The target was a protein from Deinococcus that contains a lysozyme inhibitor LprI-like N-terminal domain, and the sequence used may cover only one domain of it.

Target sequence: MKGYCSGLLLLALLALSPLQSRAQAQTSCNYPVGTFDQVYCVNKVTLQADTEMNTAYQKLLRKLPVSAQQTLRQTQRAWMAKRDNDCVDGYTVYVNCTHDMTVSRLNFLNDRLRECNAAGCQPSKLR

The site combined a helical face with the exposed edge of a β-strand, and was approached with a 69-residue minibinder.

Starting binder sequence: MENKITFKEKDGKTYAYLSSSGSKKVKGYAFNFPKPKDKSNAGEALKVLQEKADNGEVEEVEPPEDFKL

A model of the two together, with the target as the first chain:
């Protein structure tokens, strides 16, 4: 009397899944509609800018004289603290604030890197 | 009104309530996320929400009536 119970258990397991609502895994950022798309798309661009900023920071560290490298590390830490102070209130993150600060910092770091690649680094501009 | 994400913990679940410029509606999402370790870490919180959303690991919920924008 082996194997006679195999056919009836599969139907009970399927009843547990029919009503799950999931956020869209794929959101159009060319034409964002509604609250989720707008916040998600601003956040996505912000995280890309953060990645680019960290890359620019590392490239600039490698170009700077050793004496200026500590200044860059210190001012980057101070910038991160200011971002969190200015763009976070309790448990609320203001995504446009974070975006604008990150793009501004990326542009600043890229300007300093371009100087290093051209006429020479300008360590006094790190402050 | 600008784009905001508010994190709230209730009954062992973490909720992210999203609001956007020009929208009158708040969207709530529940996801499997341990309690936020540091609410002052804006970059990490945004990254975790983005990763969960990309993986379909969030569930849309109605905001509680006492939620304020």
């Amino acid at each position: 009397m082996k194997g006679y119970c195999s056919g009836l258990l599969l139907l009970a397991l399927l009843a547990l899944s029919p009503l799950q609502s999931r956020a869209q895994a794929q959101t159009s950022c060319n034409y964002p509609v509604g609250t989720f798309d707008q916040v998600y798309c601003v956040n996505k661009v912000t995280l890309q800018a953060d990645t680019e900023m960290n890359t620019a920071y590392q490239k600039l560290l490698r170009k700077l004289p050793v004496s200026a490298q500590q200044t860059l590390r210190q001012t980057q830490r101070a910038w991160m603290a200011k971002r969190d102070n200015d763009c976070v209130d309790g448990y609320t993150v203001y995504v446009n604030c974070t975006h604008d600060m990150t793009v501004s910092r990326l542009n600043f770091l890229n300007d300093r890197l371009r100087e290093c690649n051209a006429a020479g680094c300008q360590p006094s501009k790190l402050r | 009104m600008e784009n905001k994400i508010t994190f709230k913990e209730k009954d062992g679940k973490t909720y992210a309530y999203l609001s956007s410029s020009g929208s009158k509606k708040v969207k709530g999402y529940a996801f499997n996320f341990p309690k936020p370790k540091d609410k002052s870490n804006a970059g990490e919180a945004l990254k975790v929400l983005q990763e969960k959303a990309d993986n379909g690991e969030v569930e849309e919920v109605e905001p509680p009536e006492d939620f304020k924008l």

The binder's first strand paired with that edge, with N3, I5 and F7 making backbone hydrogen bonds to target V95, V93 and Y91, respectively. Binder L18 and Y29 lay against target F36, while Q50, A53 and D54 on the binder's helix gathered around target Y40.

All structures and binding effects described here were computed, and would need testing by experiment. Each design was built from and compared with the template, meaning the best sequence up to that point.

## Design 1: N3I/S40H/D54V

N3I/S40H/D54V probably made no difference to predicted binding. Isoleucine at strand position 3 kept the backbone hydrogen bonds, lost the side-chain bond to target N96, and exchanged target V39 for Q38, V42 and V95. In the helix, V54 gave up the hydrogen bond to target Y40, while loop residue H40 found no stable partner. The binder also shifted on the target, so gains and losses may have cancelled. The starting sequence remained the template.

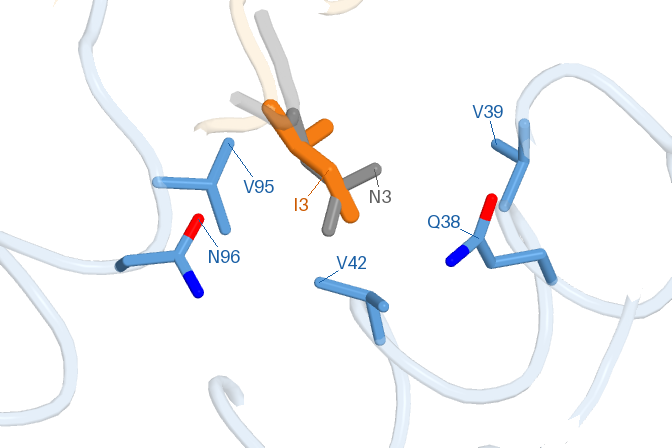
N3I near target Q38, V39, V42, V95 and N96, with the old side chain in gray, the new one in orange and target residues in blue. Dashes in these pictures mark polar contacts in a single prediction; some don't hold up in repeat predictions, and the text doesn't count them.

## Design 2: K4I/S20K/E60D

The K4I/S20K/E60D variant was predicted to bind about as well as the template and was not retained. On the first strand, I4 lay against target T92 and Y94 as lysine had. On the second, K20 preserved serine's hydrogen bond to target Q38 and added packing, although binder S23 lost its bond to target T35. Loop position 60 stayed outside the interface.

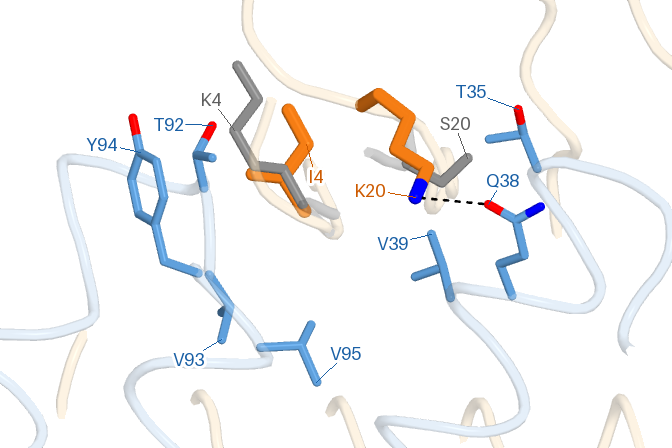
K4I and S20K with target Q38, T92, Y94 and their neighbours.

## Design 3: K39H

The K39H mutant was classed as affinity-neutral in the prediction. The binder's loop lysine had only grazed target V88, and histidine made no lasting contact, so there was apparently little to lose. The template was unchanged.

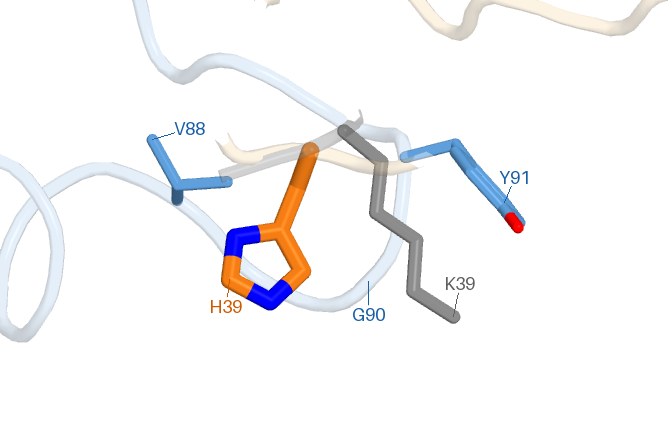
K39H beside target V88, G90 and Y91.

## Design 4: E57M

In the modelled complex, E57M was an affinity-neutral change and was left behind. Neither glutamate nor methionine engaged the target from this binder loop, which probably explains why removing the charge mattered so little.

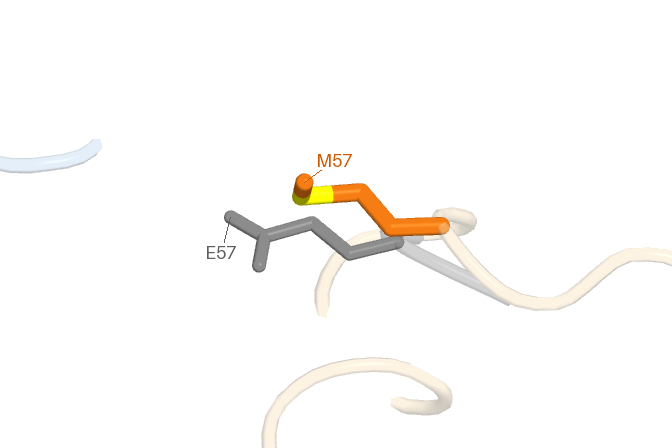
E57M, with no target residue near enough to be drawn.

## Design 5: Q50I/D54L/E59H

Q50I/D54L/E59H was predicted to impair binding and was dropped. Binder Q50 had hydrogen-bonded to target Y40 and N43, and binder D54 to target Y40. Their aliphatic replacements still touched the target helix but could not supply those bonds, and binder L46 and A53 lost packing too. Loop position 59 had no steady contact either way. Since design 1 had tolerated losing the D54 bond, Q50I was the likelier cause, though it was not tested alone.

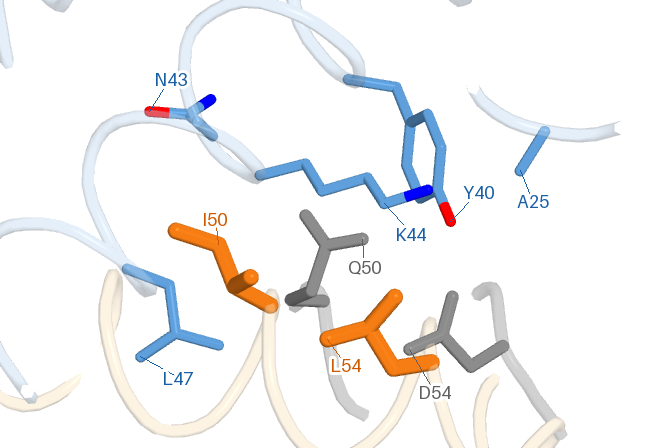
Q50I and D54L facing target Y40, N43, K44 and L47.

## Design 6: S40R

The S40R variant was expected to bind as readily as the template, which stayed in place. Like serine, arginine in this binder loop only brushed target D84. The opposite charges were close, but no salt bridge formed.

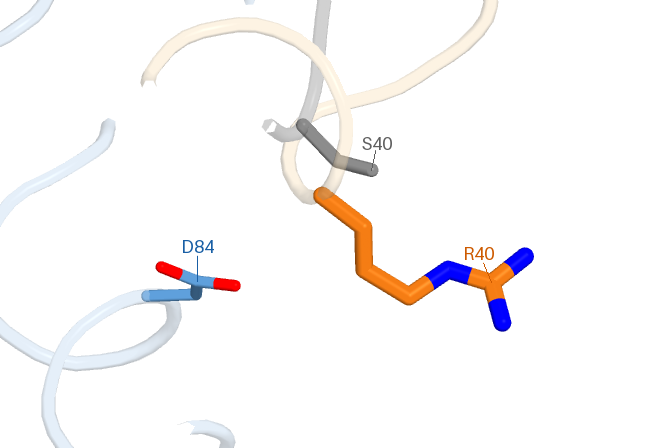
S40R next to target D84.

## Design 7: A53L

The prediction classed A53L as strongly affinity-enhancing. From the binder's helix, alanine had reached only target Y40, whereas leucine spanned both target F36 and Y40. Binder N3 also picked up contact with target V42. The larger aliphatic side chain probably filled space beside the two aromatic rings and shielded their hydrophobic surfaces from water. This design became the template.

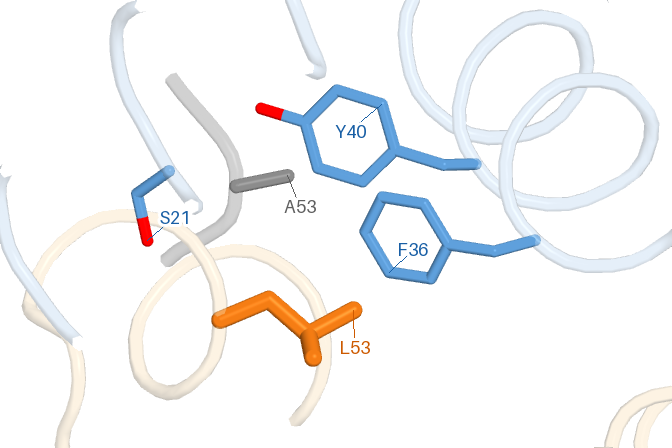
A53L with target S21, F36 and Y40.

## Design 8: F7Y/L18I/K37G

For the modelled complex, F7Y/L18I/K37G was a strongly affinity-reducing change and was discarded. The direct contacts explained little: binder Y7 still met target Y91 and V93, I18 still met target F36 and V39, and G37 came faintly into contact with target Y91. Elsewhere, binder N3 lost packing and K25 lost a backbone bond to target T35. An added hydroxyl, altered branching in the sheet or a more flexible loop could each have disturbed the fit.

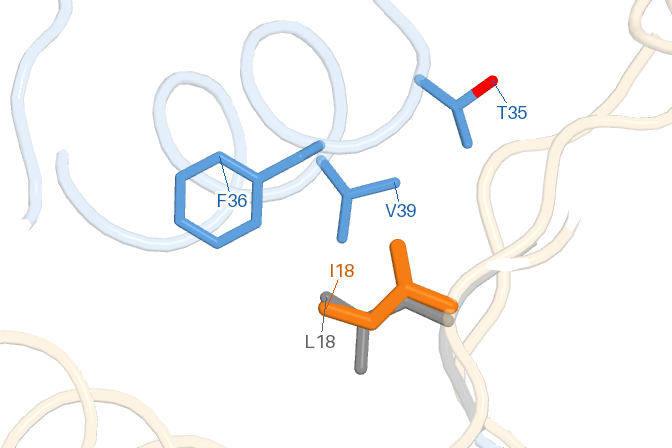
L18I against target T35, F36 and V39.

## Design 9: K27R

K27R probably left computed binding unchanged, and it was not carried forward. On the binder's third strand, arginine rested against target T35 just as lysine had, consistent with an exchange between two long, positively charged side chains.

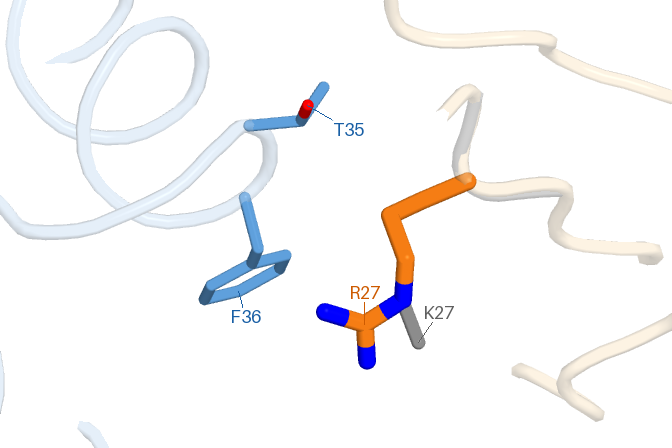
K27R near target T35 and F36.

## Design 10: T6K/L53F/D54Y

The T6K/L53F/D54Y variant was predicted to bind far less readily than the template and was set aside. Lysine at strand position 6 lost threonine's hydrogen bond to target T92. In the helix, F53 held target F36 but no longer Y40, and Y54 left target Y40 for Q26. Binder Q50 also lost its bond to that tyrosine. Two adjacent aromatic rings may have been too bulky here, although the strand substitution could have shared the cost.

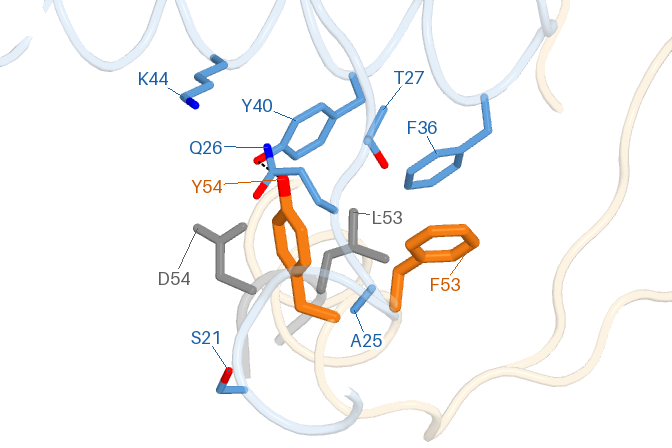
L53F and D54Y among target Q26, F36, Y40 and K44.

## Design 11: L18M/Q50D/N55L

The L18M/Q50D/N55L mutant was computed to be affinity-neutral, so the template stood. Methionine at strand position 18 preserved leucine's packing with target F36 and V39. Aspartate at helix position 50 lost the hydrogen bonds to target Y40 and N43 but formed a salt bridge with target K44, a possible compensation that isoleucine could not offer in design 5. Binder position 55 remained clear of the target.

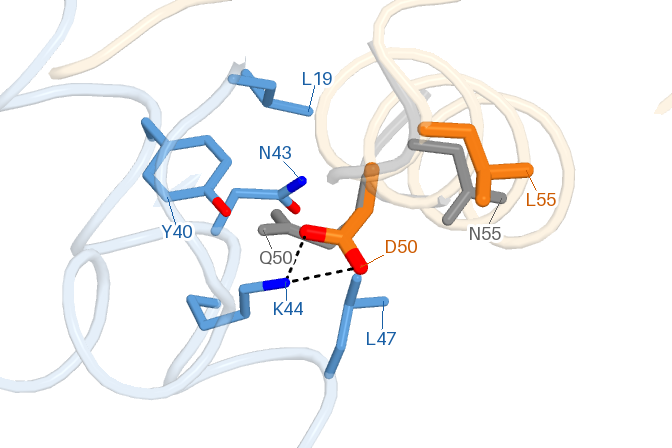
Q50D and N55L with target Y40, N43, K44 and L47.

## Design 12: K37I

In the predicted complex, K37I was an affinity-enhancing change. Lysine in this binder loop had made no stable contact, while isoleucine lightly touched target Y91, and binder L46 lost packing with target N43. A hydrophobic residue may have suited the nearby ring or steadied the loop, but so faint a contact did not fully explain the gain. K37I joined A53L in the template.

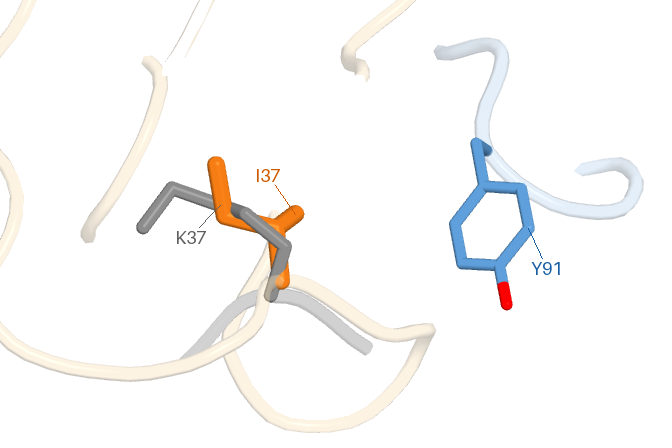
K37I beside target Y91.

## Design 13: I5M/F7W/S20Y

I5M/F7W/S20Y was expected to impair binding severely and was not kept. The first strand retained its backbone pairing, but M5 lost isoleucine's packing with target V39 and V95. Binder W7 spread across target V88, Y91, T92 and V93, while Y20 met target Q38 as serine had. Losing a β-branched residue well suited to a strand may have outweighed the wider contact, or the larger rings may have fitted poorly themselves.

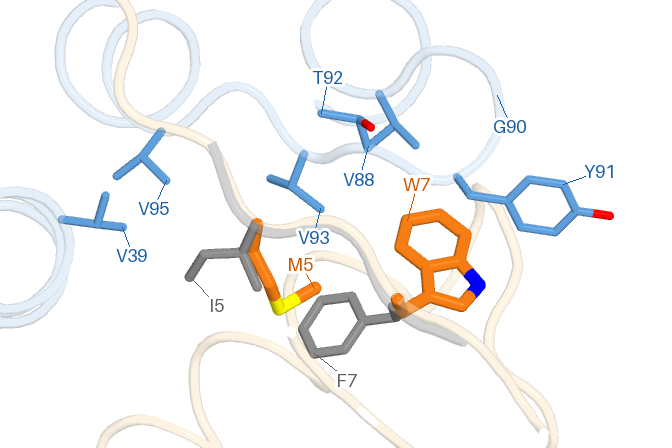
I5M and F7W with target V39, V88, Y91, V93 and V95.

## Design 14: K25E

The K25E variant was modelled as binding about as well as the template and was not adopted. This binder loop position bonded to target T35 through its backbone before and after, which probably made the charge reversal easy to tolerate.

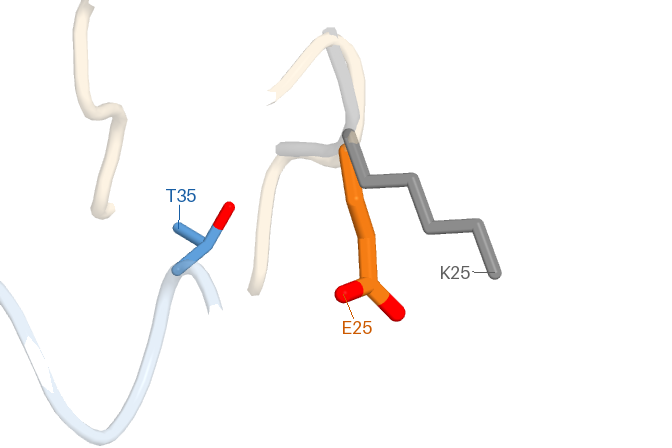
K25E next to target T35.

## Design 15: F7M/Y29A/L53I

F7M/Y29A/L53I was classed as strongly affinity-reducing by the prediction, leaving the template as it was. Binder M7 kept the backbone bond to target Y91 but lost packing with target V93. On the third strand, Y29A removed a ring that had lain against target F36, while helix residue I53 still reached target F36 and Y40. Thinner hydrophobic cover was a plausible cause, but no single substitution could be blamed.

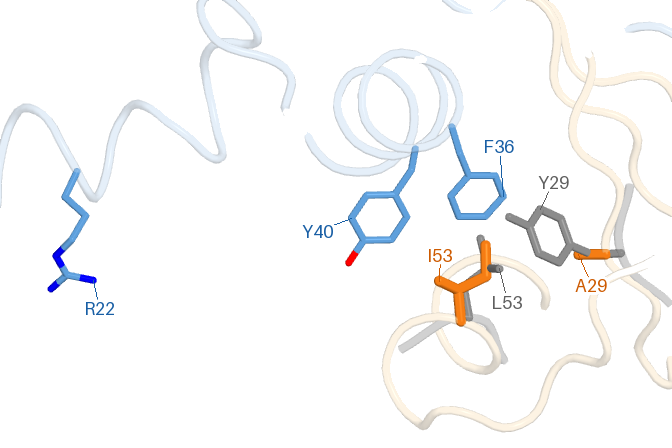
Y29A and L53I around target R22, F36 and Y40.

## Design 16: V58L

For the computed complex, V58L was an affinity-reducing change and was rejected. Neither side chain made steady contact with the target from this binder loop. Elsewhere, binder F7 lost packing with target V93, while E2 gained contact with target Y94 and D54 a salt bridge with target K44. These mixed changes offered no clear explanation, and the effect may have been indirect.

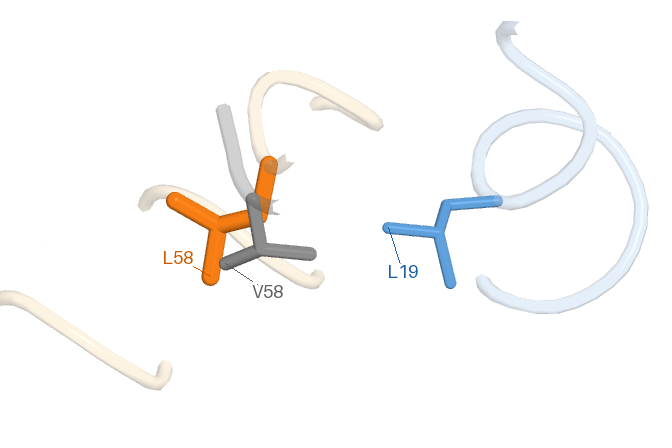
V58L with target L19.

## Design 17: K25D/G43I/L46A

K25D/G43I/L46A was predicted to improve binding. Glycine at helix position 43 had made no steady contact, whereas isoleucine reached target R83, V88, V93 and T98. One turn along, A46 gave up leucine's contact with target V93 but kept the backbone bond to target N43. In the loops, binder D25 retained its backbone bond to target T35, and K39 gained a bond to the backbone of target V88.

Isoleucine probably covered this partly hydrophobic patch, perhaps using room freed by alanine. The neutral K25E result suggested a minor role for K25D, but none of the three was isolated. All were carried forward.

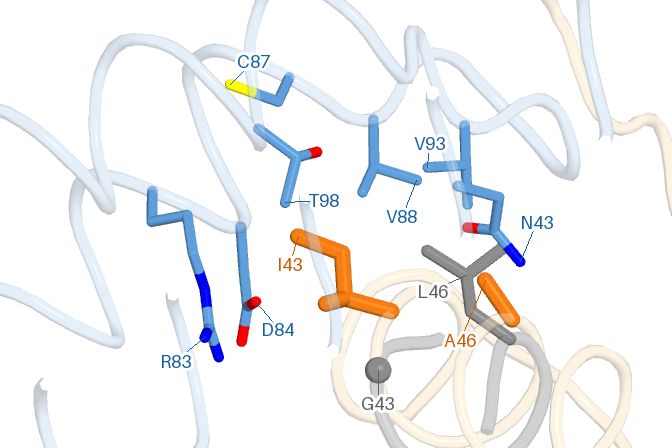
G43I and L46A facing target N43, R83, V88, V93 and T98.

## The final design

Design 17 was the best of the series. It carried K25D/K37I/G43I/L46A/A53L, had a confidently modelled interface, and was predicted to bind far better than the starting sequence.

Final binder sequence: MENKITFKEKDGKTYAYLSSSGSKDVKGYAFNFPKPIDKSNAIEAAKVLQEKLDNGEVEEVEPPEDFKL

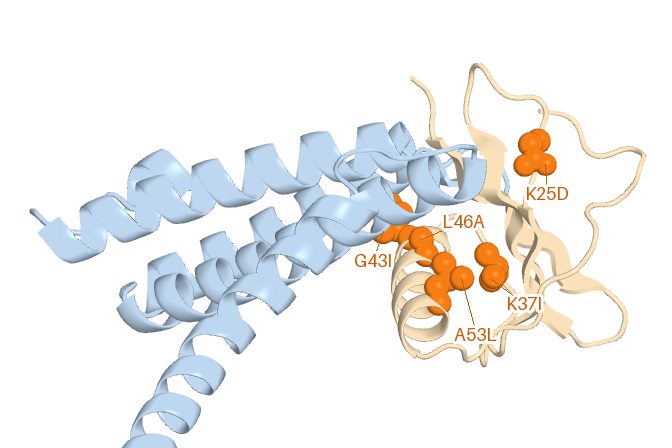
The whole final complex, with the target in pale blue, the binder in pale orange and side chains that differ from the start as orange spheres.

## What the target wanted from a binder

The predictions favored a binder strand paired with the target's Y91 to V95 edge and supported by hydrophobic packing. The best design kept I5 and F7 there, with T6 hydrogen-bonded to target T92. Every design that altered one of those three fared far worse, though always alongside other substitutions.

Around target F36 and Y40, the clearest preference was for leucine at binder position 53, accompanied by Y29 and by leucine or methionine at 18. Position 50 appeared to need a polar partner for the target helix, either glutamine or aspartate. The predictions also favored isoleucine at loop position 37, and isoleucine at 43 together with alanine at 46, near target V88 and V93.

The combinations to avoid were aromatic residues at both 53 and 54, aliphatic residues at both 50 and 54, and removal of the rings at 7 and 29 together with L53I. V58L was also disfavored despite lying outside the interface. Single substitutions at binder positions 25, 27, 39, 40 and 57 brought no predicted benefit, whereas every design that advanced introduced a branched aliphatic side chain near aromatic or hydrophobic target residues.